The target was a nitrilase from Leotiomyceta.

Target sequence: MSSSSKVRVAVTQAEPVWLDLAGAVKKTCDLIQEAAQEGAQLIAFPECWIPGYPCWIWTRLVDFDLNVKYIKNSIKLNSPEMKTIQKCALENNITVSLGFSENDNDSIYIAQAMIGADGEIKTHRRR

Starting minibinder: DDDVDIFGVNPKGDPFSDEERRRFIMRQTLYTLMEIVKDSPDLSEELKEILKKLMKAIEELLN

Predicted structure:
Amino acid sequence: MSSSSKVRVAVTQAEPVWLDLAGAVKKTCDLIQEAAQEGAQLIAFPECWIPGYPCWIWTRLVDFDLNVKYIKNSIKLNSPEMKTIQKCALENNITVSLGFSENDNDSIYIAQAMIGADGEIKTHRRR
Amino acid sequence: DDDVDIFGVNPKGDPFSDEERRRFIMRQTLYTLMEIVKDSPDLSEELKEILKKLMKAIEELLN
């Protein structure tokens, strides 16, 4: 009869992969795998982890080329990219707290999702 | 007693961010967790409790 063990939770202190959706998905899955290998039951990512926090909002008034690139690299909730992250959570049996910029018909939203260890999105919120 | 054991992960071989960058990243993680816990009727109470303990640990590290 086993006793309950402490819940191990990973947080990343890594830099996001800036303005590169495919690279961000890869790094996300690499960190999920590493956290699971270290025994984590949950890993948490920062706000706008994909594709990075848009810091230029506070330092530049308008940069159309940069904004277009940001939109193109913001993740869509129902997309192959999100499904890849969901699959990573499932394969590693780990819950994921994901912060991201959500692309919905070329509008962007600061969004959060909890992806269960079963690979299913348990909650999804936009700010 | 039902403690959450929190640890950091970085990609192997990547340079460590300086302390200010690491603090910024941790603060952004706190913000995401705050939004998730704020109004998430679909999350189990057990998961919410784990997230609240994680948030408290992050706040203490940032103090």

Every structure and binding outcome here came from prediction, and nothing was measured.

The first mutant had histidine in place of Leu33, in the binder's first helix, and underperformed the starting design in silico. The leucine had only grazed the target's Ala44 and Ser97, whereas histidine hydrogen-bonded to Ser97. However, the pose shifted, and the binder's Val4 and Asp5 lost contacts with the target's strand. Fitting the polar ring may have pulled the binder out of position. The starting design remained the template, the best design so far and the basis of the next mutant.

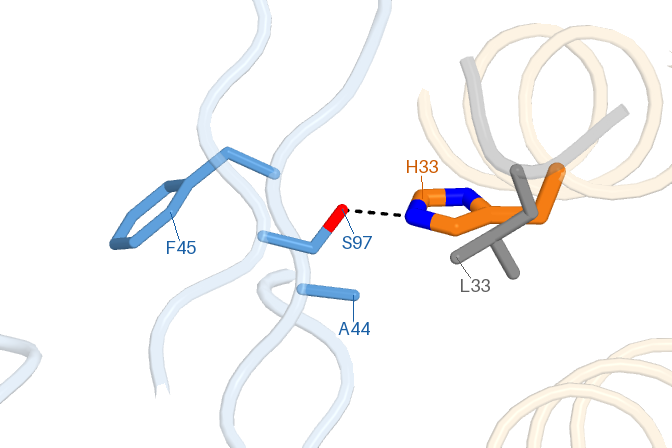
Histidine in place of Leu33 near target Ala44, Phe45 and Ser97, with the old side chain gray, the new one orange and target residues blue. Only one of the repeated predictions is pictured each time, with dashes for its possible hydrogen bonds; the discussion ignores those that don't recur across predictions.

With aspartate in place of Phe7, histidine in place of Tyr31, asparagine in place of Glu35 and isoleucine in place of Leu51, predicted binding was far weaker. The mutant had no reliable pose. Phe7 had paired its backbone with the target's Val9 and Val11 while its ring lay against target Arg8, Ala10, Glu38 and Ala40. A small, charged strand residue was a plausible culprit, although the mutations were not separated.

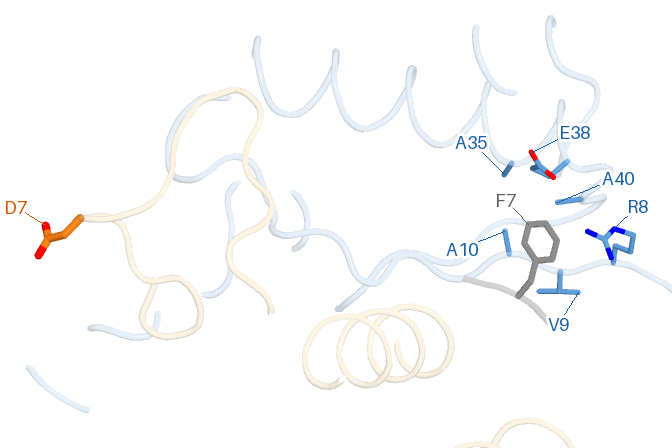
Aspartate in place of Phe7, overlaid on the earlier pose, near target Arg8, Val9, Ala10 and Glu38.

Phenylalanine in place of Asp2 outperformed the template in silico. The aspartate, in the binder's N-terminal loop, had made no lasting contact. The ring rested on the target's Val7, and the binder's Asp3 gained backbone pairing with target Ser5. Securing this end of the strand apparently outweighed contacts lost at its other end. This mutant became the template.

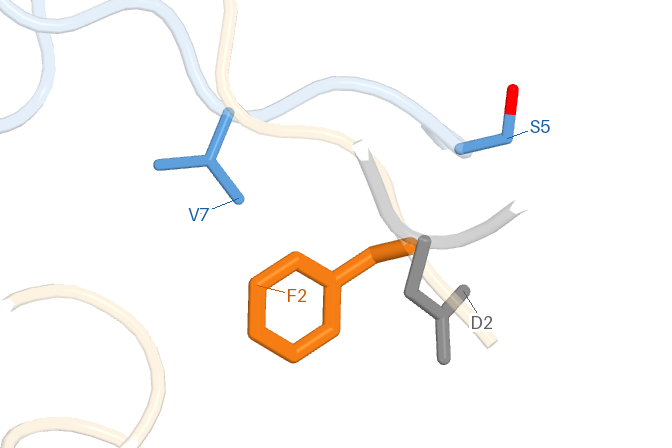
Phenylalanine in place of Asp2 near target Ser5 and Val7.

Tyrosine in place of Val4, together with leucine in place of Arg22, weakened predicted binding. In the binder's strand, valine had sat against the target's Val9; tyrosine met target Val7 instead, and the binder's Asp3 lost its pairing with target Ser5. The helical leucine made closer contact with target Gln13. The bulky ring may have disturbed the strand, and neither mutation was kept.

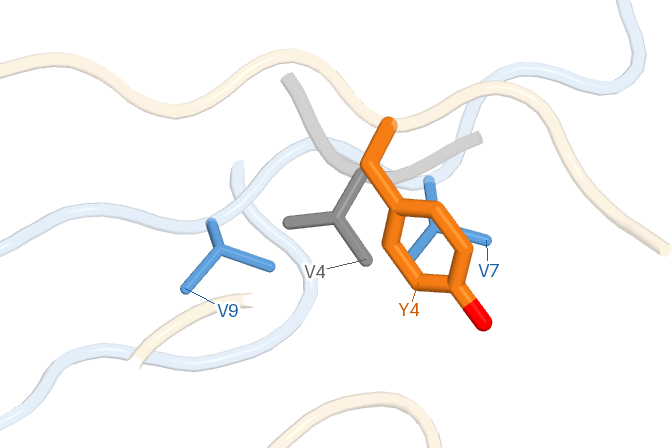
Tyrosine in place of Val4 near target Val7 and Val9.

A mutant with alanine in place of Ile6 underperformed by a wide margin in silico and found no dependable pose. In the template, this strand residue had only brushed the target's Val9, so direct contacts hardly explained the loss. Its branched, hydrophobic side chain may have supported the strand or the binder's own core.

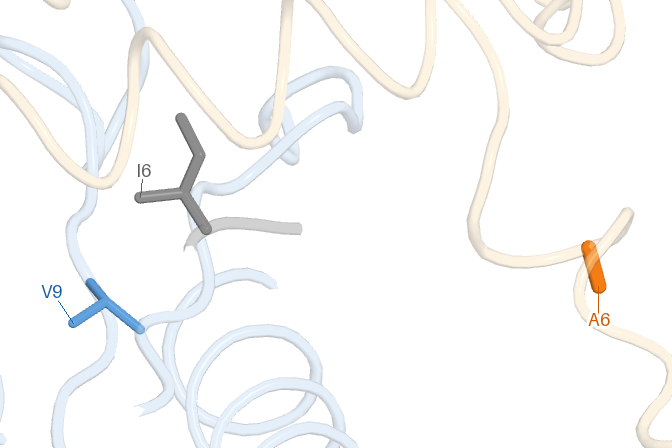
Alanine in place of Ile6, overlaid on the earlier pose, near target Val9.

Next came tyrosine in place of Phe7, isoleucine in place of Val9, glycine in place of Pro11 and serine in place of Glu35, which left predicted binding about the same. Both strand positions kept their backbone pairing, with tyrosine adding a hydrogen bond to the target's Glu38 and isoleucine reaching target Glu34. Glycine gave up proline's packing on target Ala14, Lys27 and Leu31, and serine exchanged salt bridges to target Arg125 and Arg127 for hydrogen bonds. Gains and losses may have cancelled, and the template stayed.

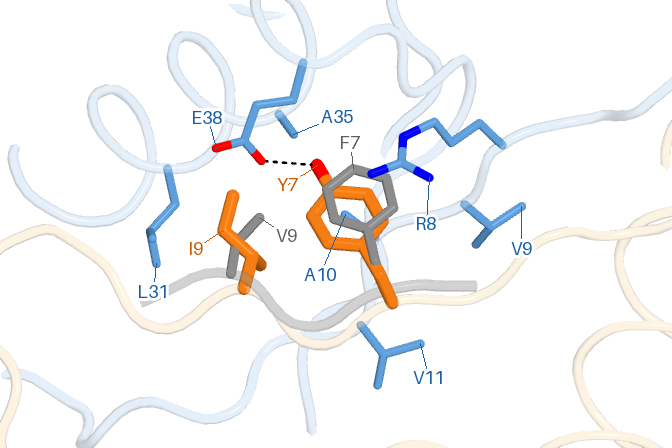
Isoleucine in place of Val9 and tyrosine in place of Phe7 near target Ala10, Leu31, Ala35 and Glu38.

Serine in place of Asp1 performed on a par with the template in silico. The terminal aspartate had scarcely met the target's Ser5, and serine found no stable partner, so little seemed to depend on this position. The mutation was not adopted here.

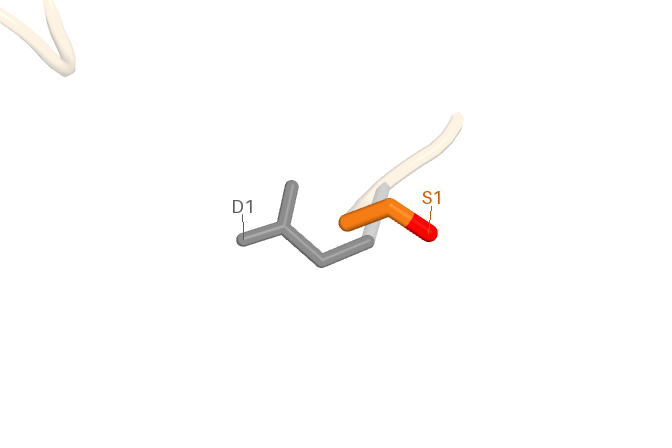
Serine in place of Asp1, with no target residue close enough to show.

Predicted binding was stronger with alanine in place of Thr32. The threonine, in the first helix, had hydrogen-bonded to the backbone of the target's Glu47 and leaned on target Gln112. Alanine touched them only lightly, but the binder's Tyr31 now lay against target Glu47 and its Asn10 engaged target Ala14. A smaller, helix-favoring residue probably let the helix settle better, even without the hydrogen bond. The mutation was carried forward.

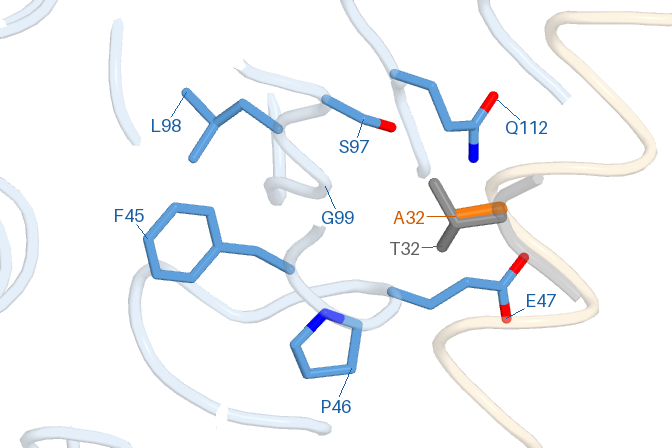
Alanine in place of Thr32 near target Phe45, Pro46, Glu47 and Gln112.

Arginine in place of Leu54, in the second helix, made predicted binding much weaker. Leucine had covered the target's Val9, while arginine held no contact, and the binder's Val4 also lost hold of that valine. A charged side chain presumably could not join this hydrophobic cluster.

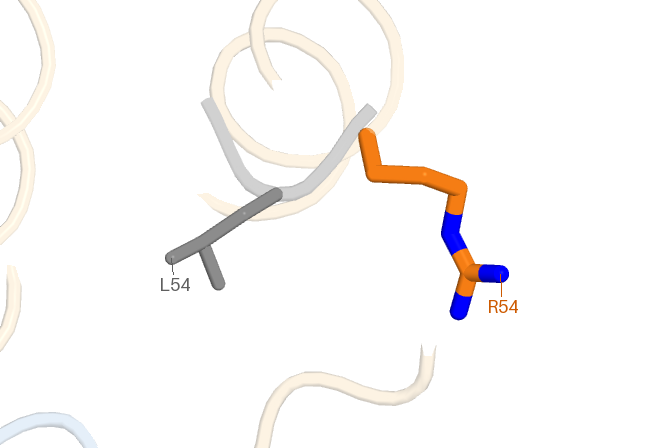
Arginine in place of Leu54, with the old binder overlaid on the new pose and no target residue close enough to show.

A mutant combining serine in place of Asp1, tyrosine in place of Phe7, isoleucine in place of Val9 and arginine in place of Ser17 outperformed the template in silico. The strand pairing held, and isoleucine again reached the helix bearing the target's Glu34. Arginine lost serine's hydrogen bond to target Glu15, but the binder's Asp14, in the same loop, engaged target Ala14 and the Glu15 backbone. The loop may have found a better seat, though no single mutation could be credited. All four entered the template.

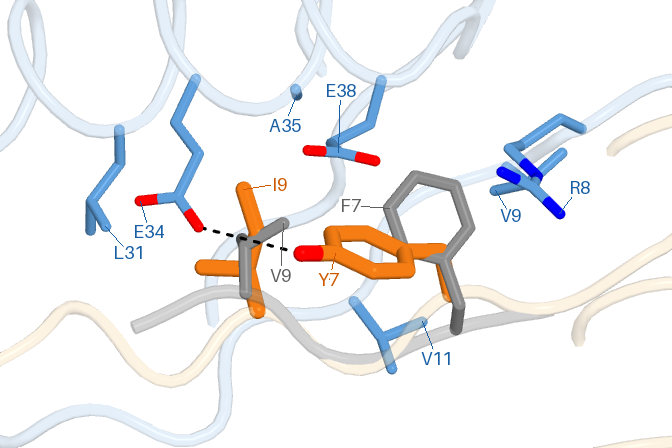
Isoleucine in place of Val9 and tyrosine in place of Phe7 near target Arg8, Leu31, Glu34, Ala35 and Glu38.

Glycine in place of Pro11, paired with serine in place of Thr29, underperformed in silico. Glycine lost the proline's packing against the target's Ala14 and Leu31. In the first helix, serine hydrogen-bonded to the backbone of target Thr12 but no longer covered target Ala44, and the binder's Asp14 lost contacts too. The new bond apparently did not repay the lost packing, and both mutations were dropped.

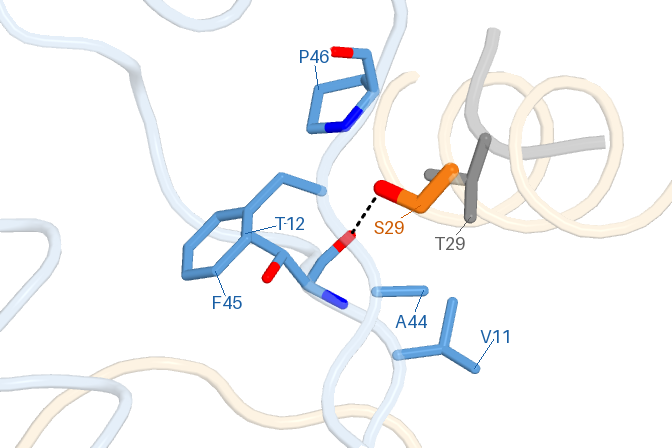
Serine in place of Thr29 near target Thr12, Ala44, Phe45 and Pro46.

With methionine in place of Ile9, histidine in place of Asn10, tyrosine in place of Phe24 and isoleucine in place of Leu43, predicted binding fell sharply. Methionine touched more of the target, including its Ile43, and histidine hydrogen-bonded to target Gln13. Yet tyrosine loosened the contact with target Tyr53, the new isoleucine lost target Met114, and the binder's Asp14 lost its salt bridge to target Lys27. These scattered losses may have outweighed the local gains.

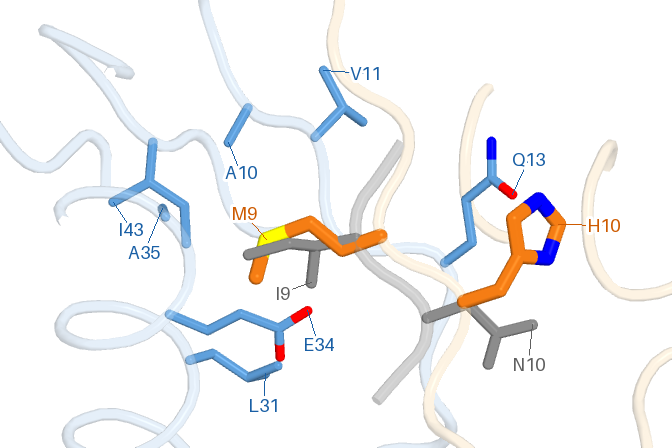
Methionine in place of Ile9 and histidine in place of Asn10 near target Gln13, Leu31, Ala35 and Ile43.

Proline in place of Gly8 and glutamine in place of Asn10 together strengthened predicted binding. Proline, like glycine, made only slight contact with the target's Val11 and Gln13, whereas the longer glutamine lay against that Gln13. The binder's Arg17 now hydrogen-bonded to the backbone of target Gln13 and packed along target Ala14 and Glu15. A stiffer strand end may have helped arrange the loop, although neither mutation was tested alone. The pair joined the template.

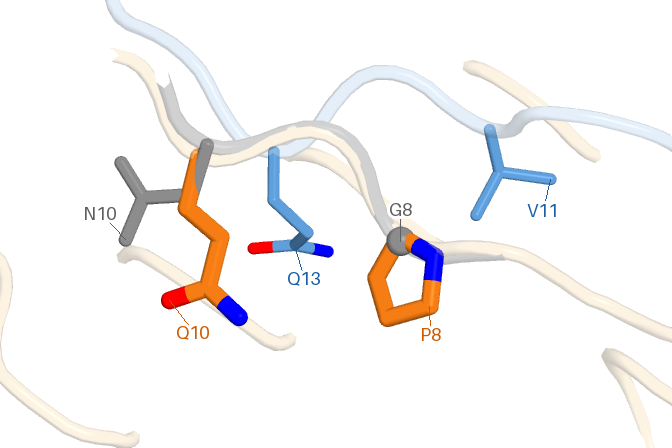
Proline in place of Gly8 and glutamine in place of Asn10 near target Val11 and Gln13.

A mutant carrying tyrosine in place of Ile6, glutamate in place of Asp14, isoleucine in place of Glu35 and asparagine in place of Asp42 greatly underperformed in silico. Tyrosine still met the target's Val11, and asparagine remained peripheral. Glutamate kept the salt bridge to target Lys27 but lost aspartate's hold on target Ala14 and Glu15, and the binder's Arg17 lost contacts nearby. Isoleucine put a nonpolar group beside target Arg125 and Arg127, without the backbone hydrogen bond to Arg125. Either region could have caused the decline.

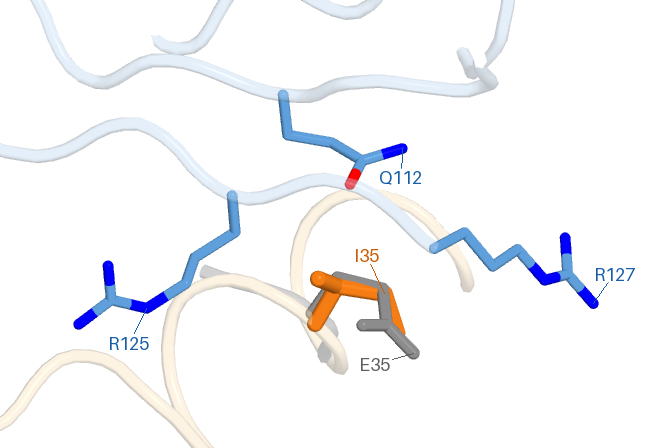
Isoleucine in place of Glu35 near target Gln112, Arg125 and Arg127.

Predicted binding was also far weaker with phenylalanine in place of Leu33 and arginine in place of Lys38. The ring pressed more closely on the target's Ala44 and Ser97, and arginine avoided the lysine's like-charge encounter with target Arg125. However, the binder's Gln28 lost a hydrogen bond to target Glu47, and its Thr29 left target Ala44. As with histidine earlier, a ring at position 33 may have displaced the helix, though arginine's share was unknown.

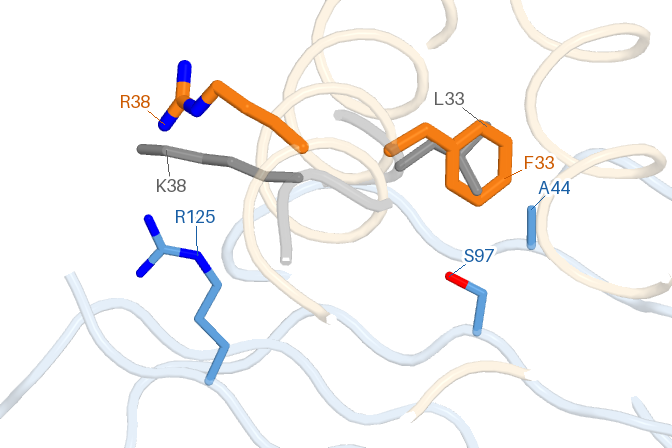
Phenylalanine in place of Leu33 and arginine in place of Lys38 near target Ala44, Ser97 and Arg125.

Glycine in place of Pro11, on its own, left predicted binding essentially unchanged and was not kept. Proline's packing on the target's Ala14 and Leu31 faded, while the binder's Ile9 regained that leucine. This tolerance suggested that serine at position 29 had been the costlier half of the earlier pair, albeit on a different template.

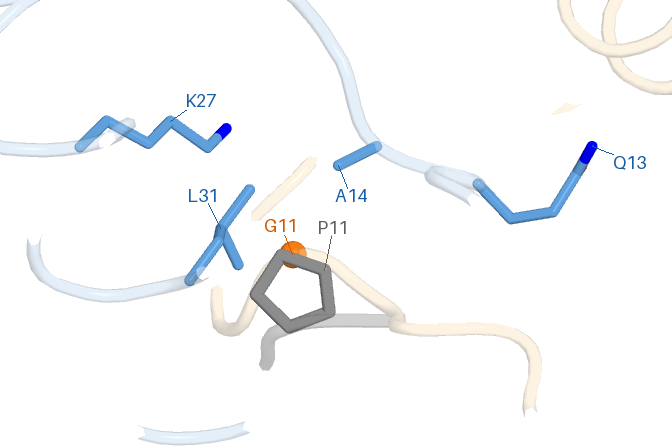
Glycine in place of Pro11 near target Gln13, Ala14, Lys27 and Leu31.

The best design was therefore the template completed by Pro8 and Gln10, which also retained Ser1, Phe2, Tyr7, Ile9, Arg17 and Ala32. It far outperformed the starting design in silico, with a confidently predicted interface.

Final sequence: SFDVDIYPIQPKGDPFRDEERRRFIMRQTLYALMEIVKDSPDLSEELKEILKKLMKAIEELLN

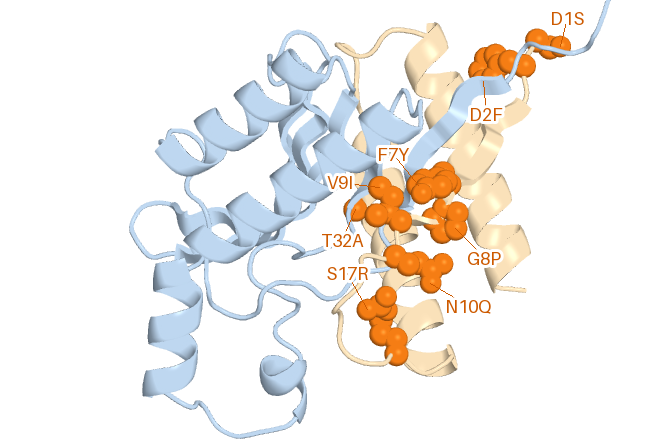
The final complex, with the target pale blue, the binder pale orange and side chains that differ from the start as orange spheres.

Overall, the predictions favored a binder strand paired with the target from Ser5 to Gln13, with hydrophobic cover for target Val7, Val9 and Val11 from the binder's Phe2, Val4, Ile6 and Leu54. The better designs kept an aromatic residue at binder position 7 and a branched hydrophobic one at 9, followed by a loop whose Gln10, Asp14 and Arg17 engaged target Gln13 to Glu15 and Lys27. Along the binder's first helix, they had threonine at 29, a small alanine at 32, leucine at 33 and glutamate at 35 near the target's arginines, while the binder's Leu43 covered target Met114. Binder positions 1 and 11 were tolerant. The predictions argued against alanine at 6, arginine at 54 and histidine at 33 and, less certainly, against aspartate at 7, serine at 29 and bulky rings at 4 or 33. Added local contacts tended not to help when the strand or helix lost its hold elsewhere.